The site on the Escherichia coli repressor of the division inhibition gene dicB poses a mixed chemical problem. A binder must cover a leucine and a tyrosine on a helix, satisfy the exposed backbone of a glycine-containing loop, and accommodate several acidic side chains and a lysine. Every structure and effect here comes from a computed prediction of the interface, not from measurement.

Target: MLKTDALLYFGSKTKLAQAAGIRLASLYSWKGDLVPEGRAMRLQEASGGELQYDPKVYDEYRKTKRAGRLNNENHS

Starting antibody Fv: VH: QVQLVQSGAEVKKPGASVKVSCKAFGYTFTSYVIHWVRQAPGQGLEWVGWINPKSGKINYAQKFQGRVTMTRDTSISTAYMELSRLRSDDTAVYYCARFDESQVALDIWGQGTMVTVSS VL: DIQMTQSPSSVSASVGDRVTIACRASESTDNPVNWYQQRPGKAPQLLIYANDKLESGVPSRFSGSGSGTDFTLTINSLQPEDFATYYCQQLDGTRRTFGGGTKLEIK

Computed backbone of the complex, before any changes:
Amino acid sequence: MLKTDALLYFGSKTKLAQAAGIRLASLYSWKGDLVPEGRAMRLQEASGGELQYDPKVYDEYRKTKRAGRLNNENHS
Amino acid sequence: QVQLVQSGAEVKKPGASVKVSCKAFGYTFTSYVIHWVRQAPGQGLEWVGWINPKSGKINYAQKFQGRVTMTRDTSISTAYMELSRLRSDDTAVYYCARFDESQVALDIWGQGTMVTVSS
Amino acid sequence: DIQMTQSPSSVSASVGDRVTIACRASESTDNPVNWYQQRPGKAPQLLIYANDKLESGVPSRFSGSGSGTDFTLTINSLQPEDFATYYCQQLDGTRRTFGGGTKLEIK
């Protein structure tokens, strides 16, 4: 679930935070392009299922991030 | 090419039911919600409701509660809208349309199905 | 529930004219407004989404703007293929509401 898609659906950061069950200030701490996985299910529910949570999207994101970290991190 | 292909025109009598089909091509059917929108002759667009083909979850416009049923068959990538207890003011073209999450908009529309209700 | 009021209901214009179509929501929701074009006898097509974003393949003479309750669609330098009916649409919770439409006719 992309942050931009969720923001567009709910219309404002205030409404997005409310739908996600968090304070608006917590929304500003979100990093990367994806809605935090723990919040994506709440947003799917708040949209009646029109926005979809797909765990494969998060699995692929973690695989890519892990691969990038292993490529940049090494034992010297 | 992404497209939605609907079933053919129907002529019904008042009190009957009609079931319109909408078959998806060129994309993963379960990844996009399907909306139904109707248009009476010479009139504007009226939202009927939507179905999530993955879960089967529905959302109907209040006007159609109790008369409309939306279903799908994921094995053939097809959504259905059934309208019961038809009356003459249900005469309309019925469209299915795909909801695109990135646009929050209906980006692909079927060709429409004319349903005529006459005695 | 949100009601969307379009004005004018019809407009006559000439090729090359600038045309502006208005859409007013009965209350502010912050939700995006989309615009659809419908040629006679055809299905609607997405024209503008998210208030002001052009759908792929839509000419740059089309533009959308607005926020709150007031939204507009503008066609700069009207072309013969632009004679159609235009509908605004807004998300209201998980439901949808269309404006009544504006028919654009050749003068």

Numbering is sequential along each chain. Antibody residues are marked heavy or light, and unmarked residues belong to the target. Initially, Glu50 sits among heavy Val33, His35, Trp50 and Phe99 and pairs with light Arg96, while both chains cover Leu8 and Tyr9.

The first variant is heavy I58T + heavy E101Q + light T29N. Heavy Ile58 makes no lasting contact, heavy Glu101 in CDR-H3 lies against Leu51 and hydrogen-bonds to the Gln52 backbone, and the light Thr29 backbone in CDR-L1 bonds to Lys15. Predicted affinity increases, and this becomes the baseline. The new residues keep those contacts, and light Asp30 gains a salt bridge to Lys15. Removing a charge near an acidic surface may help, though no edit is isolated.

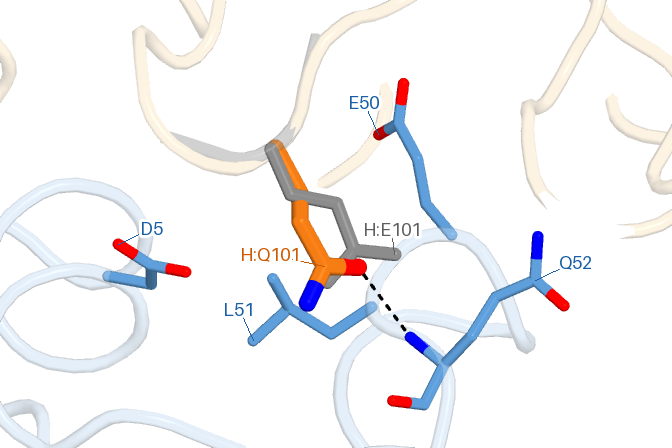
Heavy E101Q beside Leu51 and Gln52, with the old side chain gray, the new one orange and target residues blue. These views use one predicted model apiece and draw its polar contacts as dashes; the text counts only contacts that most of the models share.

Heavy S102Y + light L91V + light R96K alters both CDR3 loops. Heavy Ser102 grazes Asp5 and Leu8, light Leu91 rests on Tyr9, and light Arg96 pairs with Glu50. The modelled interaction gets much weaker. Valine and lysine keep their predecessors' partners and tyrosine only brushes Asp5, but heavy Val104 loses Leu8. Looser packing on the helix may contribute.

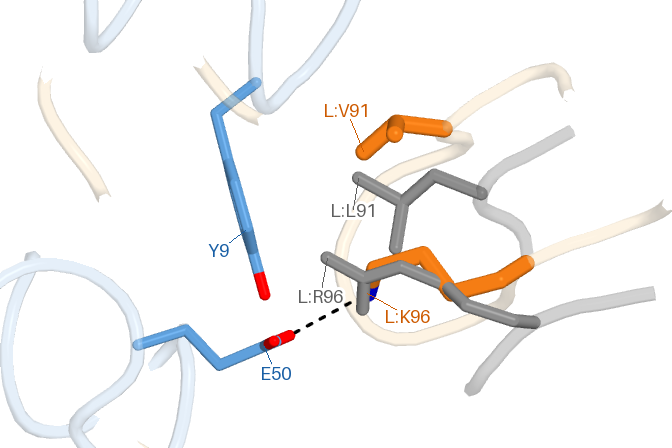
Light R96K and light L91V with Tyr9 and Glu50.

In heavy L106F + light L91K + light R96S, the same light-chain partners of Tyr9 and Glu50 change, along with a CDR-H3 leucine that has no steady contact. Predicted affinity is about unchanged, and the baseline stays. Light Ser96 leaves Glu50, while light Lys91 takes over the salt bridge and still covers Tyr9. The positive charge can apparently come from either position.

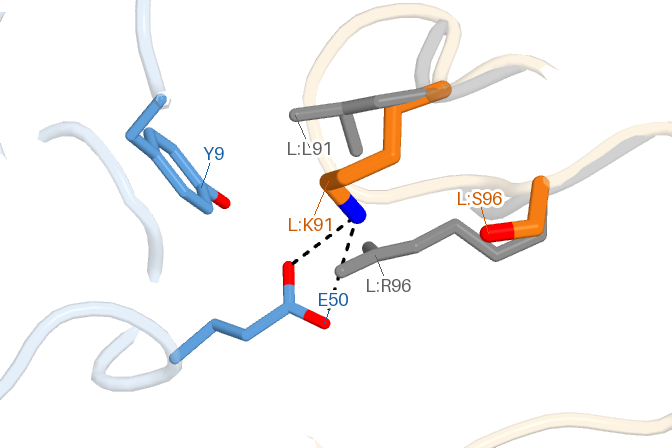
Light L91K and light R96S with Tyr9 and Glu50.

Next comes heavy F99W + light N29T + light P32Y. Heavy Phe99 lies against Tyr9 and Glu50, light Asn29 bonds to Lys15 through its backbone, and light Pro32 touches Leu8. The predicted effect is strongly negative. No reliable pose emerges, so crowding by the larger rings is only a guess.

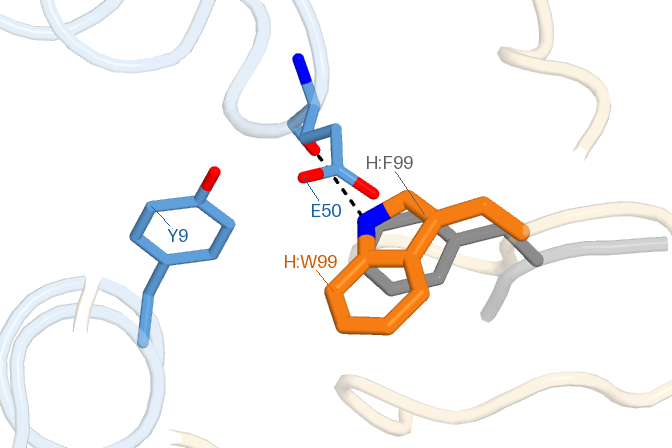
Heavy F99W with Tyr9 and Glu50.

Light N29A + light P32V + light A50M replaces that Lys15 partner and two small residues resting on Leu8. Predicted affinity decreases sharply. Valine and methionine still reach Leu8, but light Ala29 lacks the Lys15 bond, heavy Val104 loses Leu8, and light Asp30 leaves Gly11. Added bulk may shift the antibody along the helix.

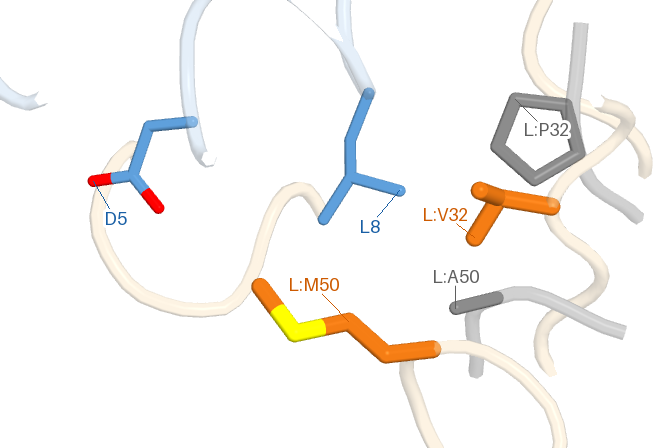
Light A50M and light P32V near Asp5 and Leu8.

Light N29D alone puts a carboxylate on the residue whose backbone bonds to Lys15. The modelled interaction gets weaker. Light Asp29 keeps the bond and forms a salt bridge with Lys15, but light Asp30 loses its own. The lysine merely changes partners, so the extra negative charge probably adds a cost with little return.

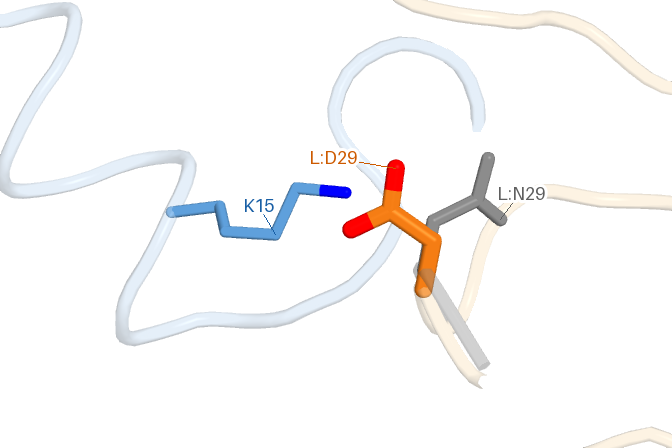
Light N29D beside Lys15.

Heavy W50Q + heavy K54S + light N31L changes the CDR-H2 tryptophan covering Gly48 and Glu50. Heavy Lys54 only skims Gln52 and Tyr53, as light Asn31 does Tyr9 through Gly11. The predicted effect is negative. Light Leu31 gains packing against Phe10, but heavy Gln50 scarcely reaches the target loop, and heavy Asn52 loses its bond to the Gly49 backbone. A broad ring likely suits this glycine surface better than a flexible amide.

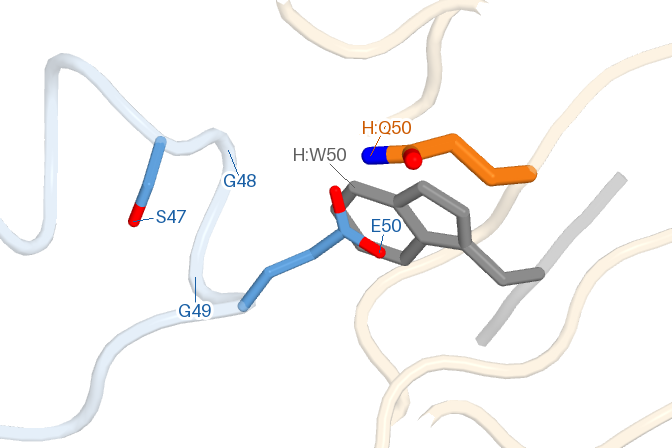
Heavy W50Q with the loop from Ser47 to Glu50.

With heavy W50E + heavy Q101L + light L91W, the edits fall on that tryptophan, the glutamine contacting Leu51 and Gln52, and the leucine on Tyr9. Predicted affinity decreases greatly. The pose is too uncertain to read, although a carboxylate placed near Glu50 would plausibly be repelled.

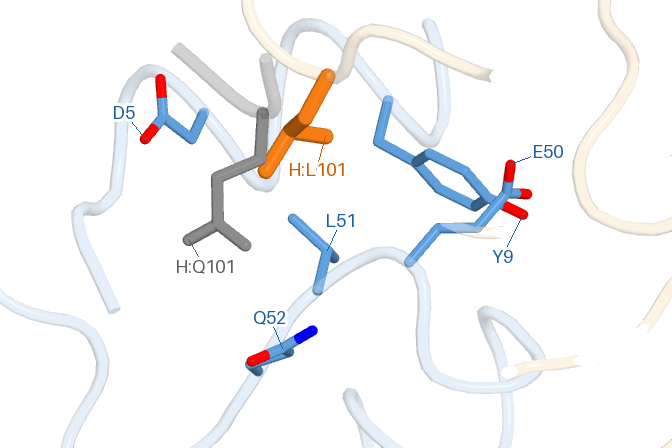
Heavy Q101L with Glu50, Leu51 and Gln52.

Heavy V33K + heavy Q101I + light N29Y exchanges the CDR-H1 valine against Glu50 and the residues bonding to Gln52 and Lys15. The modelled interaction becomes far weaker. Heavy Lys33 hydrogen-bonds to the loop at Gly49 and Glu50, but heavy Ser31, Trp50 and Asn52 each lose a contact with that loop. Heavy Ile101 touches Asp5 and Leu51 without bonding to Gln52, and light Tyr29 disengages. The new contacts seem a poor trade for the original network.

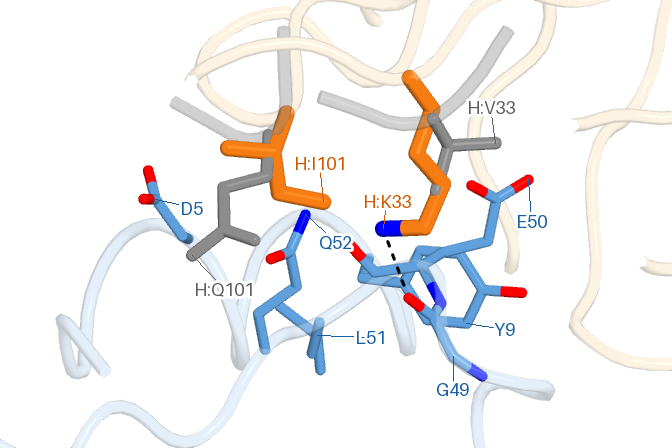
Heavy Q101I and heavy V33K with Gly49, Glu50, Leu51 and Gln52.

In heavy F99K + heavy Q101W + light D30N, the ring on Tyr9 and Glu50 and the glutamine on Leu51 and Gln52 are replaced. So is the aspartate that lies against Gly11 and Ser12 and pairs with Lys15. The predicted effect is large and negative. With no trustworthy pose, contacts cannot say which edit is responsible.

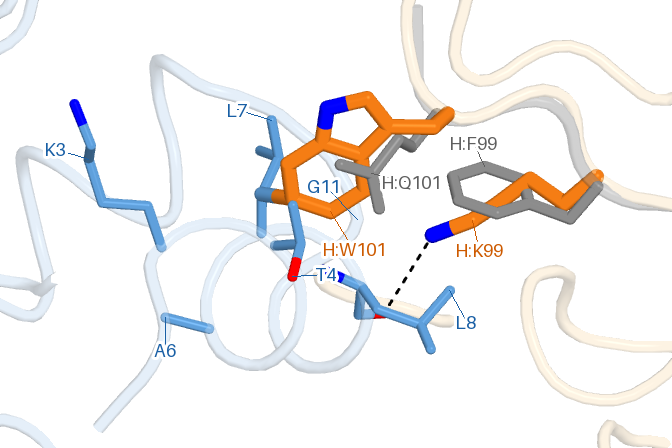
Heavy Q101W and heavy F99K near Lys3, Thr4, Leu7 and Leu8, with the old binder laid onto the new pose.

Heavy K54T + heavy K57N + light T94F changes two CDR-H2 lysines, one brushing Gln52 and Tyr53 and the other Glu45 and Gly48, plus a CDR-L3 threonine on Ser47. Predicted affinity holds roughly level, and the baseline is retained. Light Phe94 covers Ala46 as well as Ser47, while the heavy-chain replacements remain marginal. These rim positions appear tolerant.

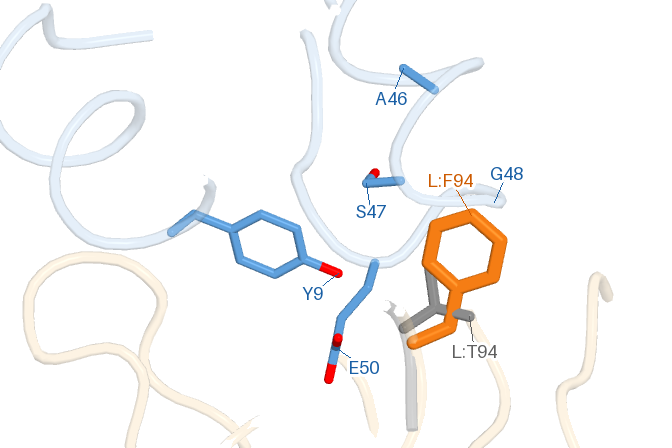
Light T94F near Ala46, Ser47 and Gly48.

Heavy Q101H + light L91M + light G93I involves the Gln52-bonding glutamine, the leucine on Tyr9 and a glycine just reaching Tyr9. Here predicted affinity decreases. Light Ile93 gains packing against Tyr9 and Phe10, but light Met91 largely withdraws, and heavy His101 touches Asp5 and Leu51 without the Gln52 bond. As with isoleucine there, losing that bond may matter.

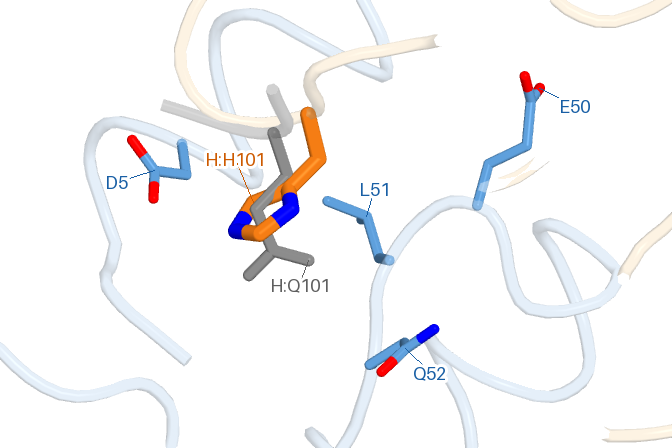
Heavy Q101H with Asp5, Leu51 and Gln52.

Heavy S102H alone replaces the CDR-H3 serine that grazes Asp5 and Leu8. The modelled interaction gets slightly stronger, and the edit joins the baseline. Histidine lies against Asp5 and hydrogen-bonds to it, while heavy Trp50 gains a bond to Glu50. The imidazole probably has a reach and geometry for Asp5 that serine and the earlier tyrosine lack.

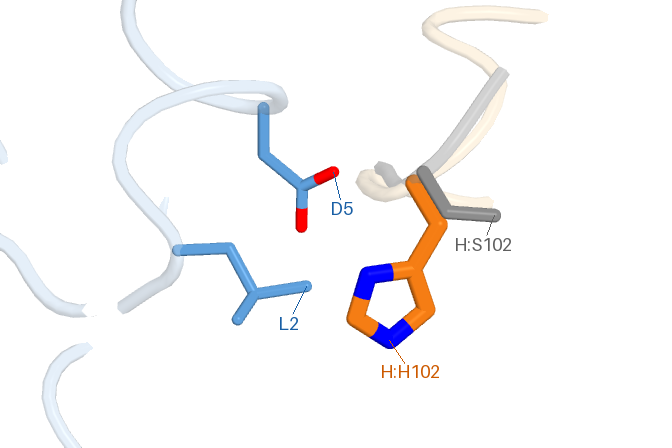
Heavy S102H with Leu2 and Asp5.

Heavy D100N + light D52S + light L91K changes two aspartates without steady target contacts and the leucine on Tyr9. The predicted effect is slightly positive, and all three edits are kept. With light Arg96 still on Glu50, light Lys91 rests against Tyr9 and hydrogen-bonds to its backbone. That bond or the reduced negative charge could explain the gain.

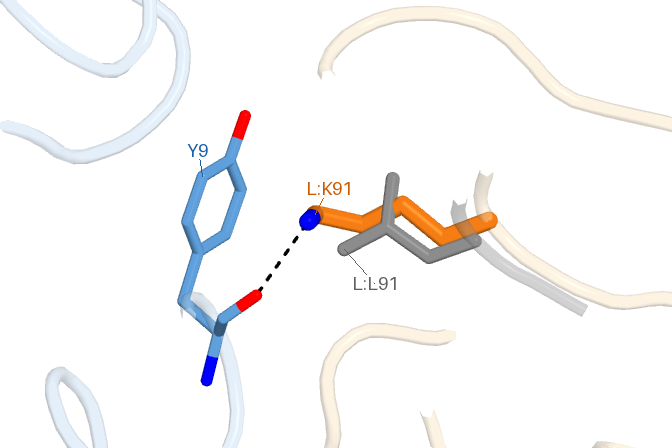
Light L91K beside Tyr9.

The best design therefore carries heavy I58T + D100N + E101Q + S102H and light T29N + D52S + L91K. Its interface is confidently modelled, and its predicted affinity is far above the starting design's.

Final design: VH: QVQLVQSGAEVKKPGASVKVSCKAFGYTFTSYVIHWVRQAPGQGLEWVGWINPKSGKTNYAQKFQGRVTMTRDTSISTAYMELSRLRSDDTAVYYCARFNQHQVALDIWGQGTMVTVSS VL: DIQMTQSPSSVSASVGDRVTIACRASESNDNPVNWYQQRPGKAPQLLIYANSKLESGVPSRFSGSGSGTDFTLTINSLQPEDFATYYCQQKDGTRRTFGGGTKLEIK

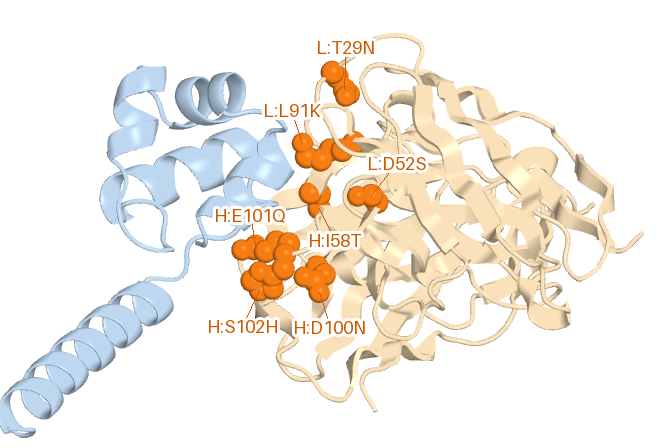
The final complex, with the target pale blue, the binder pale orange and side chains that differ from the start as orange spheres.

For this target, the predictions favor enclosing Glu50 with heavy Val33, the hydrogen-bonding heavy His35, aromatic rings at heavy 50 and 99, and a cation such as light Arg96. The adjoining loop backbone suits amides at heavy 52 and 101, and Asp5 suits histidine at heavy 102. On Leu8 and Tyr9, they favor compact nonpolar residues at light 32, light 50 and heavy 104, with lysine fitting at light 91. Lys15 is served by the light Asn29 backbone and a single carboxylate at light 30.

The predictions argue against a second acid at light 29. Less certainly, because those edits come in combination, they also disfavor added bulk against the helix, lysine at heavy 33, and trading backbone hydrogen bonds for extra packing.